The target is a zinc ribbon domain-containing protein from Alphaproteobacteria.

Target sequence: MSLLCQSCGMPFSRSGLAHGHESDGSPSADYCALCYDGGVFLQPAMKRTSMQHLVMHSFEREGWPNAAAWAATRHIAFLKRWRGTKTPQT

Starting nanobody, numbered sequentially along the chain: QVQLQESGGGLVQAGGSLRLSCAKSGRIFLVKAMGWFRQAPGKEREFVAAIELKSGITNYADSVKGRFTILRDKGMNTAYLQMNSLEPEDTAVYYCAASGRLTEDEERYAFWGQGTQVTVSS

The two are predicted to dock like this:
């Protein structure tokens, strides 16, 4: 089981974030229930930069300065969904 | 990171009304739907109502149709459950939950509140 959702970067522990599910109903090791269900991503056309902007905007709404929010989202490029590894399709 | 806080539970007479609130906070960027579930003592948790936050599309369990209404705030940070014509069978702990899509399936809900007690006396 990954420590972070490999799509959005949100941690599974400490937040109570549920894992998504594969098409056979088993829990995903890598992806959370906000991003992934039934073996597919819930926003399949989303681009890496769009995910980075969404997460950055969320940090800013929590009161983070723009530069800190930007820095906190650079790691998204290294998550499994965005590294060019196999990505399930809808 | 997403935090859900229920409020508005309590004791009410049969035939009465009660409004539950659920506020979400934290990193809410992928939450697309909010739902209410309930669990009576000795029973499995069951679906009550859900709303897709952007569109306002709603689903209700058959047992509550016509009596309960799910609503959302304009800011889409708060969901409400208006419960009218309450019966003793509605007595339960009510849970708010957040999801990436509109669904009745509790396993598809990513975050859960701690619950608020609703008690309907006869």
């Amino acid at each position: 089981m990954s420590l972070l959702c490999q799509s959005c970067g949100m941690p599974f522990s400490r937040s109570g974030l549920a894992h998504g599910h594969e098409s056979d109903g088993s829990p995903s090791a890598d992806y959370c229930a906000l991003c992934y269900d039934g073996g597919v991503f819930l926003q399949p056309a989303m681009k890496r930069t769009s995910m980075q902007h969404l997460v950055m905007h969320s940090f800013e709404r929590e009161g983070w300065p723009n530069a800190a929010a930007w820095a906190a989202t650079r790691h998204i490029a290294f998550l499994k969904r965005w590294r060019g590894t196999k990505t399930p399709q809808t | 990171q997403v935090q859900l806080q229920e409020s508005g539970g309590g004791l009410v007479q049969a035939g009465g009304s009660l409004r539950l609130s659920c506020a979400k906070s934290g990193r809410i960027f992928l939450v697309k739907a909010m739902g209410w579930f309930r669990q009576a003592p000795g029973k499995e948790r069951e679906f009550v109502a859900a709303i897709e936050l952007k569109s306002g599309i709603t689903n209700y369990a058959d047992s509550v149709k016509g009596r309960f209404t799910i609503l959302r705030d304009k800011g889409m940070n708060t969901a409400y459950l208006q419960m009218n014509s309450l019966e003793p069978e509605d007595t339960a702990v009510y849970y708010c939950a957040a999801s990436g899509r509109l669904t009745e399936d509790e396993e598809r809900y990513a975050f859960w509140g701690q619950g608020t007690q609703v008690t309907v006396s006869s």

All structures and binding outcomes here come from computational prediction, not from measurement.

Problem. In the binder, CDR1 residue R27 lies against target F59 and forms a salt bridge and backbone hydrogen bond with E62. In CDR3, R101 pairs with target D37, and F111 covers target M10, S15, G16, L17 and L34. What does R27L/R101T/F111N do?

Solution. Predicted binding is about the same, so the starting nanobody remains the working design. L27 moves to target C8, M10 and V55, while T101 and N111 make only faint contact. The new hydrophobic packing may offset the losses.

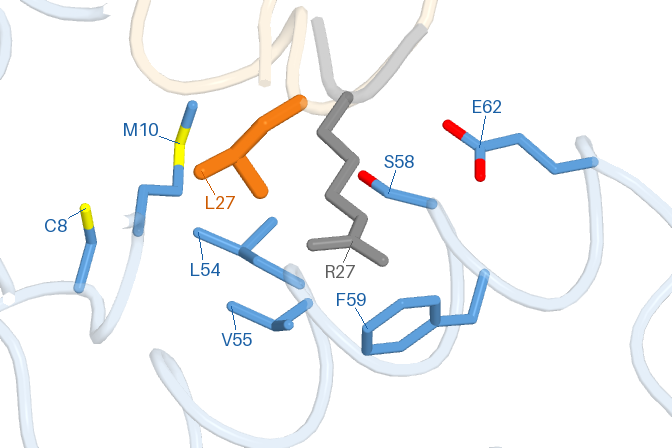
R27L is shown with the old side chain gray, the new one orange, and target residues including C8, M10, V55 and E62 blue. The close-ups each come from a single predicted structure, whose polar contacts are dashed; the text goes by what most predictions agree on, which may be fewer bonds.

Problem. In CDR1, G26 grazes target S58 and E62, and F29 rests on target C8, M10, L54, V55 and S58. How does G26R/F29M fare?

Solution. It brings a large predicted gain and becomes the working design. M29 keeps the phenylalanine's contacts except S58, R26 sits near the like charge of target R61, and binder R27 leaves target F59. These contacts do not explain the gain, and neither replacement can be credited alone.

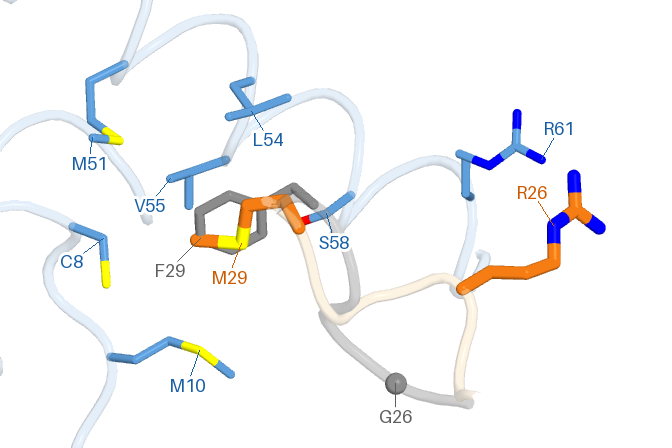
G26R and F29M are shown with target residues including M10, L54, V55 and R61.

Problem. CDR1 residue L30 now nestles against target Q43, M51 and L54. What follows from L30V?

Solution. This replacement is predicted to impair binding severely, and the variant cannot be placed reliably on the target. Valine is still hydrophobic, but it is shorter and branches nearer the backbone, so leucine's reach and shape probably matter.

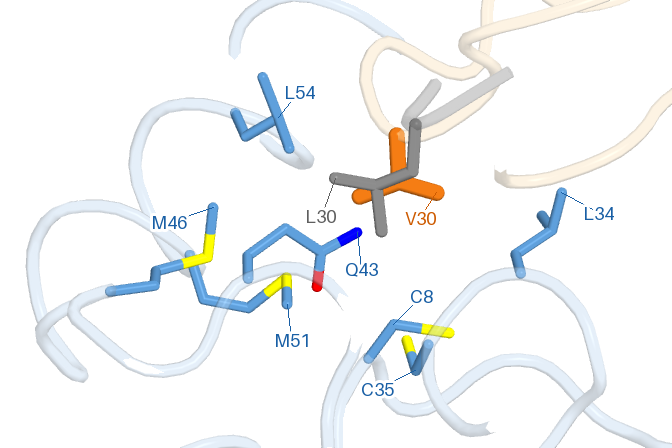
L30V is shown among target residues including L34, Q43, M51 and L54.

Problem. Binder L30 meets target Q43, M51 and L54, while F111 covers target M10, S15 to L17, and L34. What is expected of L30A/F111L?

Solution. A large predicted loss follows, with no dependable bound arrangement. Shortening L30 could be enough, given the valine result, although F111L may contribute.

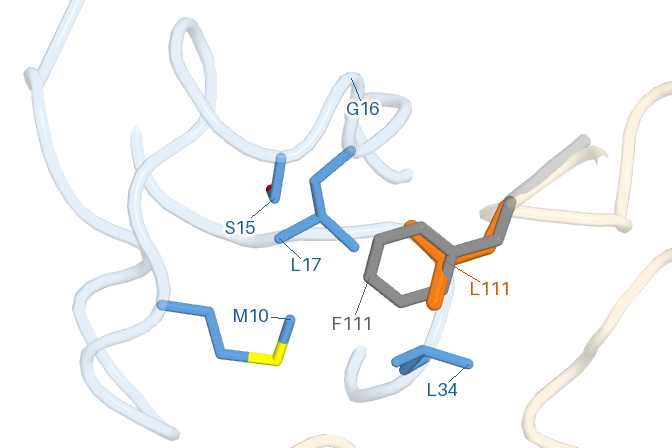
F111L is shown beside target M10, S15, G16, L17 and L34.

Problem. G100 in CDR3 only brushes target A33, L34 and L42. Does G100A change anything?

Solution. The modelled interface improves, and G100A joins the working design. A100 presses against target L34, although binder R27 loses its salt bridge to target E62. The added methyl group probably fills a small hydrophobic gap and may also steady the loop.

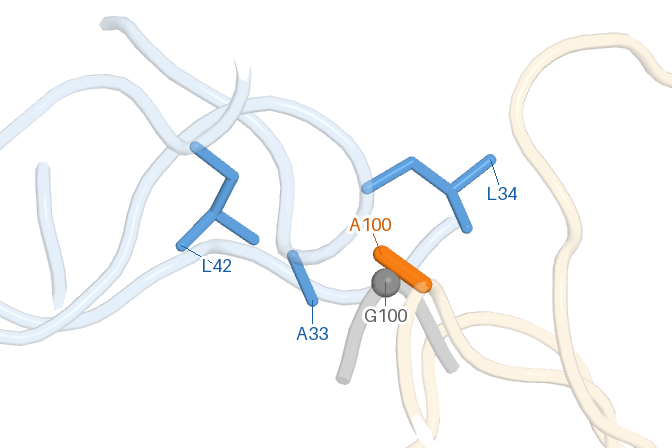
G100A is shown with target A33, L34 and L42.

Problem. CDR3 residue R108 hydrogen-bonds to target H21 and forms a salt bridge with D37, while its neighbour Y109 scarcely reaches target A18. What does R108K/Y109N do?

Solution. The pair is expected to hurt badly and yields no trustworthy complex. Lysine keeps the charge but lacks arginine's broad hydrogen-bonding head, which may be needed here. Losing the tyrosine could also unsettle the loop.

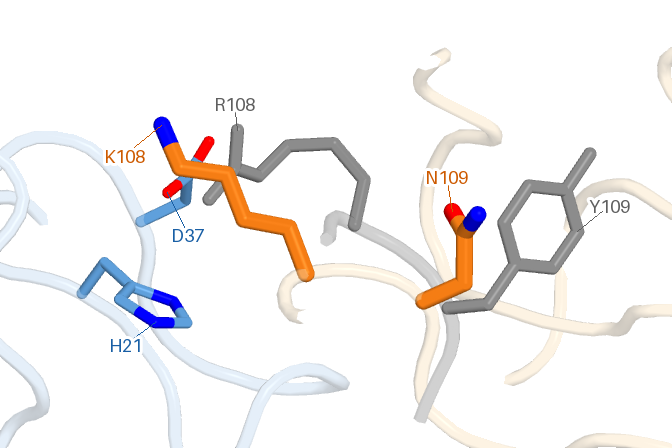
R108K and Y109N are shown with target H21 and D37.

Problem. The ring of binder F111 spreads over target M10, S15, G16, L17 and L34. How does F111V compare?

Solution. Predicted binding hardly shifts, and the working design keeps F111. V111 just skims target G16 and L17, and binder L30 loses contact with target L34. The ring apparently contributes less than its broad footprint suggests.

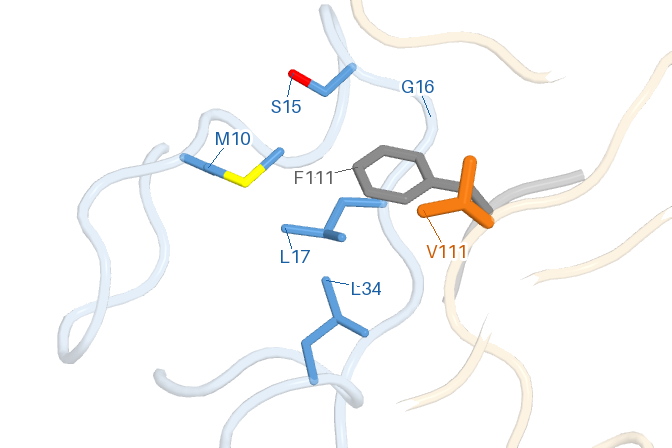
F111V is shown against target M10, S15, G16, L17 and L34.

Problem. In CDR3, R101 pairs with target D37, Y109 grazes target A18, and F111 lies across the target patch around L17. What happens with R101A/Y109T/F111Y?

Solution. The predicted loss is large, and no convincing binding position emerges. Removing a salt bridge, changing the loop at 109 or forcing a hydroxyl into the interface could each contribute. The earlier variant containing R101T held level, which cautions against blaming the salt bridge alone.

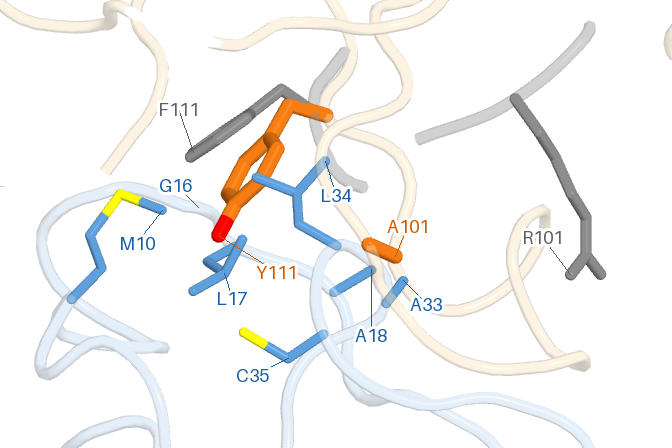
R101A and F111Y, laid onto the earlier design's pose, are shown with target residues including M10, L17 and L34.

Problem. Binder R26 lightly touches target S58, R61 and E62, and R108 engages target H21 and D37. CDR3 residue A110 sits on target A33 and L34 and makes a backbone-to-backbone hydrogen bond with A18. What comes of R26S/R108I/A110I?

Solution. Binding is predicted to be greatly impaired, and the binder's placement is uncertain. Isoleucine cannot reproduce the polar bonds of R108 and may crowd position 110, but the effects of these replacements cannot be separated.

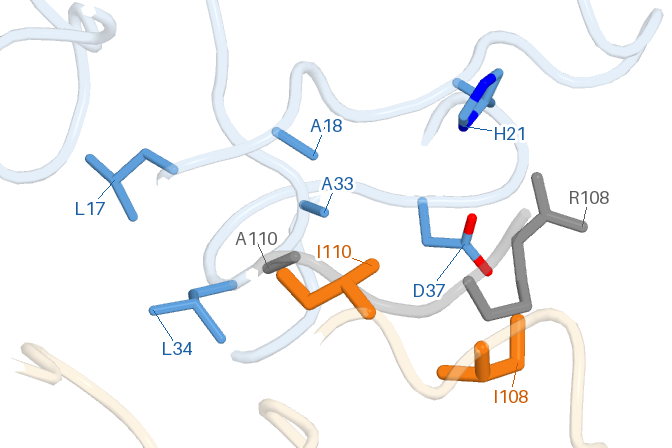
R108I and A110I are shown with target residues including A18, H21, L34 and D37.

Problem. Binder R26 skims target S58, R61 and E62, R27 leans on target F59 and E62, and R108 bonds to target H21 and D37. How does R26K/R27Y/R108H fare?

Solution. The modelled interface deteriorates sharply. K26 contacts target E62, and Y27 hydrogen-bonds to target R61 and, through the backbone, E62. However, H108 hardly reaches target A33 and D37, and binder M29 leaves target V55. The lost arginine bonds at 108 plausibly outweigh the new CDR1 contacts.

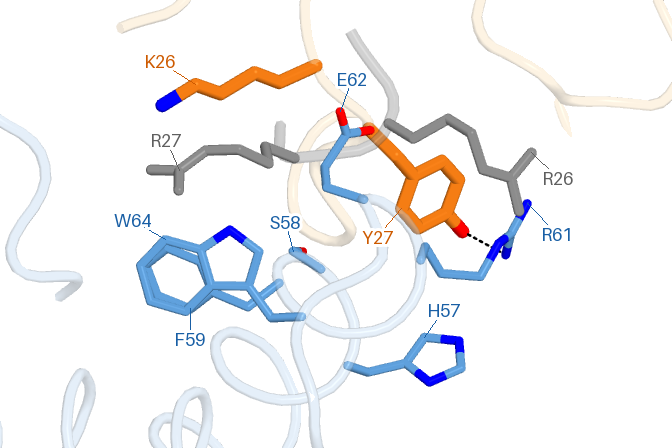
R26K and R27Y are shown with target residues including F59, R61 and E62.

Problem. Binder A110 rests on target A33 and L34, with its backbone bonded to that of target A18. What is the effect of A110L?

Solution. Leucine is expected to hurt greatly, leaving no reliable model of the complex. With the two backbones so close, there is probably room for little more than a methyl group.

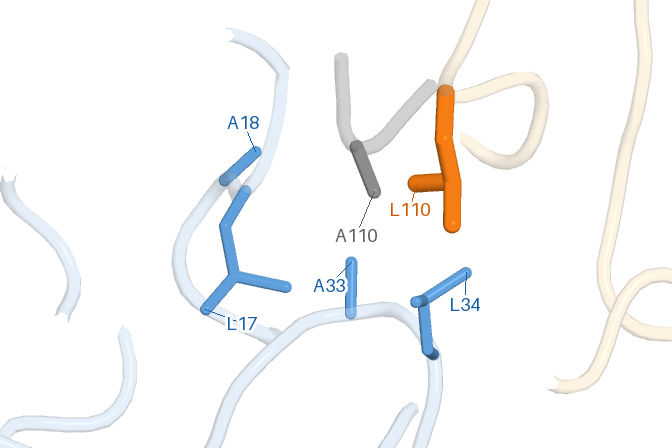
A110L is shown with target L17, A18, A33 and L34.

Problem. Binder R101 forms a salt bridge with target D37, and F111 spans target M10, S15 to L17, and L34. What does R101M/F111L do?

Solution. The result is a large predicted loss. M101 settles on target L42, and L111 retains only target L17. Binder R108 also loses its hydrogen bond to target H21, and M29 its contact with target V55. Since other replacements at 101 and 111 are tolerated, these particular side chains may shift how the binder sits.

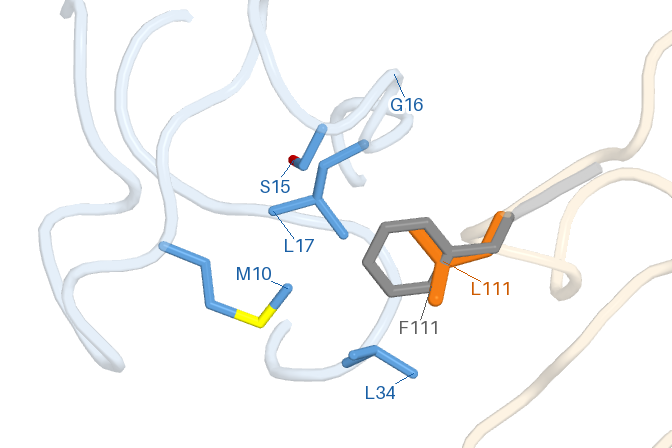
F111L is shown near target M10, S15, G16, L17 and L34.

Problem. In the working design, L30 contacts target L34, CDR3 residue S99 brushes the same leucine, and A110 meets target A18, A33 and L34. What is expected of L30N/S99A/A110V?

Solution. These replacements are predicted to impair binding heavily, and no clear docking position is found. A polar group at 30 and extra bulk at 110 are both plausible causes, while the effect of S99A is unknown.

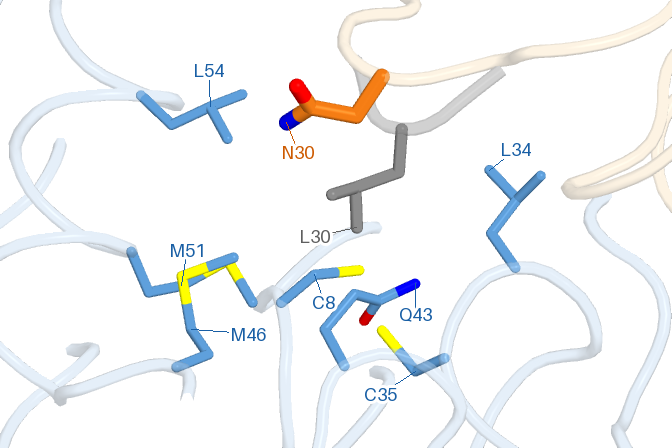
L30N, laid onto the earlier design's pose, is shown with target residues including L34, Q43, M51 and L54.

Problem. Binder R108 links target H21 and D37 through a hydrogen bond and a salt bridge. How does R108F fare?

Solution. This single replacement causes a large predicted loss, with no credible bound structure. Phenylalanine offers bulk without charge or hydrogen-bond donors, which suggests that this site depends on arginine's polar chemistry.

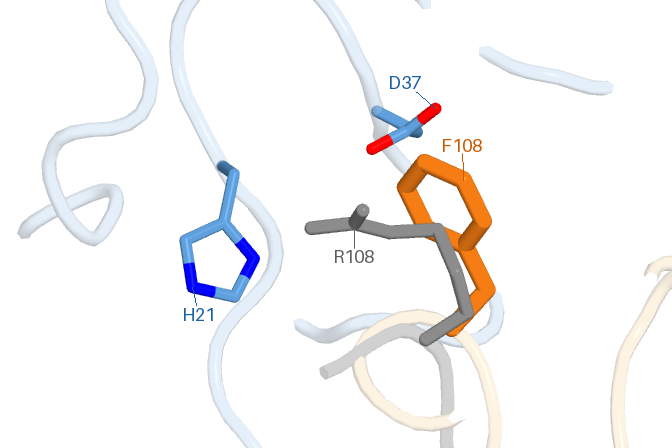
R108F is shown beside target H21 and D37.

Problem. Binder M29 lies on target C8, M10, L54 and V55, L30 touches target L34, and Y109 grazes target A18. What follows from M29E/L30M/Y109F?

Solution. The modelled interface deteriorates greatly. E29 keeps only target L54, and binder R27 slips off target E62. M30 reaches target C8, L34, C35 and M51, while F109 stays peripheral. The cost of placing a charge on a hydrophobic patch may exceed any benefit from the wider contacts at 30.

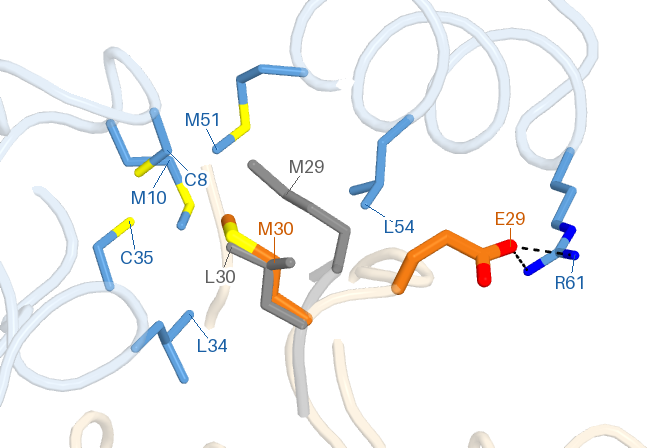
M29E and L30M are shown with target residues including C8, L34, M51 and L54.

Problem. Binder R26 lies loosely by target S58, R61 and E62, and L30 rests against target L34. What happens with R26N/L30I?

Solution. The variant is expected to hurt binding considerably. I30 still meets target L34, and N26 grazes target E62. Binder R27 moves from target E62 to the positively charged R61, and M29 loses target V55. Charge repulsion and altered branching at 30 may both disturb the fit of CDR1.

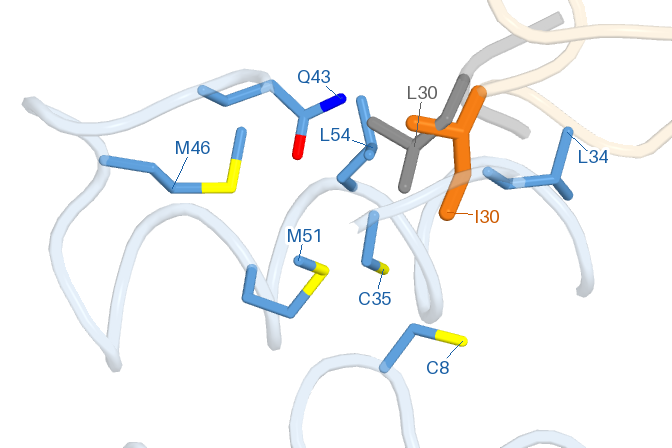
L30I is shown among target residues including L34, Q43, M51 and L54.

Problem. G56 in CDR2 has no lasting contact with the target. Does G56A change anything?

Solution. Predicted binding is essentially unchanged, and the replacement is not kept. A56 makes no consistent contact either, so its methyl group presumably has nothing on the target to engage.

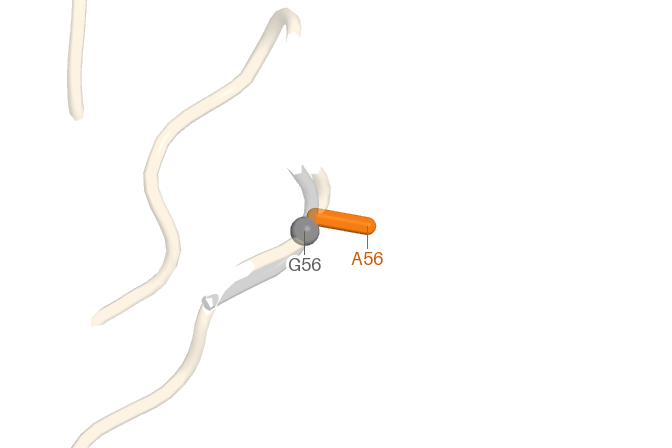
G56A is shown with no target residue close enough to draw.

Problem. Binder M29 contacts target C8, M10, L54 and V55, CDR3 residue E107 brushes target H21, and F111 covers the target patch around L17. What does M29V/E107K/F111V do?

Solution. The combination is predicted to improve binding and becomes the working design. V29 holds target L54 and V55, while K107 and V111 make only light contact. Binder L30 shifts from target L34 to Q43, and R108 loses its hydrogen bond to target H21. The contacts do not readily explain the gain. F111V alone is neutral, which points tentatively to the other replacements or their combination with it.

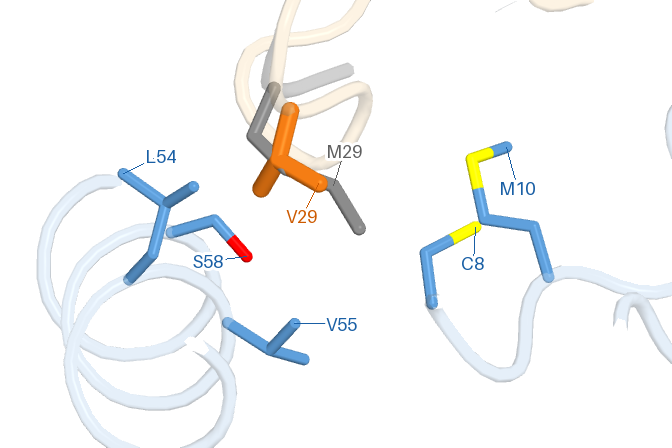
M29V is shown with target C8, M10, L54, V55 and S58.

Problem. CDR1 residue I28 skims target M10 and L34, V29 sits on target L54 and V55, and S99 grazes target L34. How does I28Y/V29E/S99V fare?

Solution. A large loss is predicted. Y28 spreads over target M10, L34, L54 and S58, but E29 retains only L54, and V99 remains marginal. Binder Q3 loses target S15, and R27 loses target F59 and E62. Glutamate on the hydrophobic patch is again a suspect, though the bulky tyrosine could also displace CDR1.

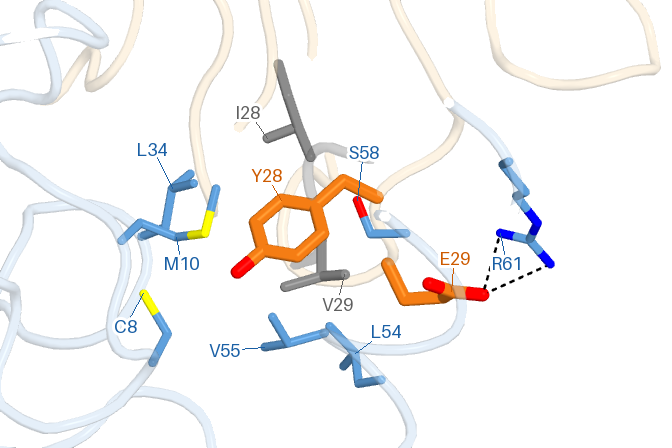
I28Y and V29E are shown with target residues including M10, L34, L54 and V55, with the old binder laid onto the new pose.

The best design overall carries G26R/F29V/G100A/E107K/F111V. Its interface is modelled with confidence, and it represents a large predicted gain over the start.

Its sequence is: QVQLQESGGGLVQAGGSLRLSCAKSRRIVLVKAMGWFRQAPGKEREFVAAIELKSGITNYADSVKGRFTILRDKGMNTAYLQMNSLEPEDTAVYYCAASARLTEDEKRYAVWGQGTQVTVSS

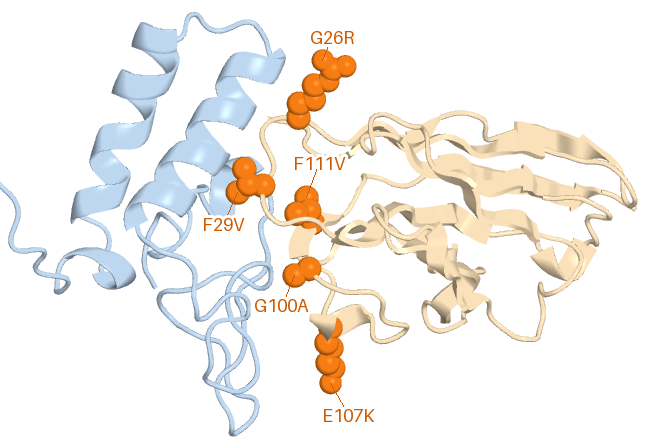
The whole final complex is shown with the target pale blue, the binder pale orange, and side chains that differ from the start as orange spheres.

The predictions favor a binder whose CDR1 brings hydrophobic side chains to the target's helical surface at M51, L54 and V55. Binder position 30 does best with leucine, and position 29 accepts methionine or valine. Beside them, arginines at 26 and 27 meet target F59, R61 and E62, although neither is tested alone. Target L34 is shared between the loops, contacting binder V31, A100 and A110.

In CDR3, the predictions favor arginine at 108 facing target D37, with R101 as a less clearly necessary partner. Alanine is preferred to glycine at 100, and a small side chain suits 110, where the backbone bonds to target A18. Position 111 needs no aromatic ring. The changes to avoid are shortening L30, enlarging A110, replacing R108 and, on less direct evidence, placing a negative charge at 29.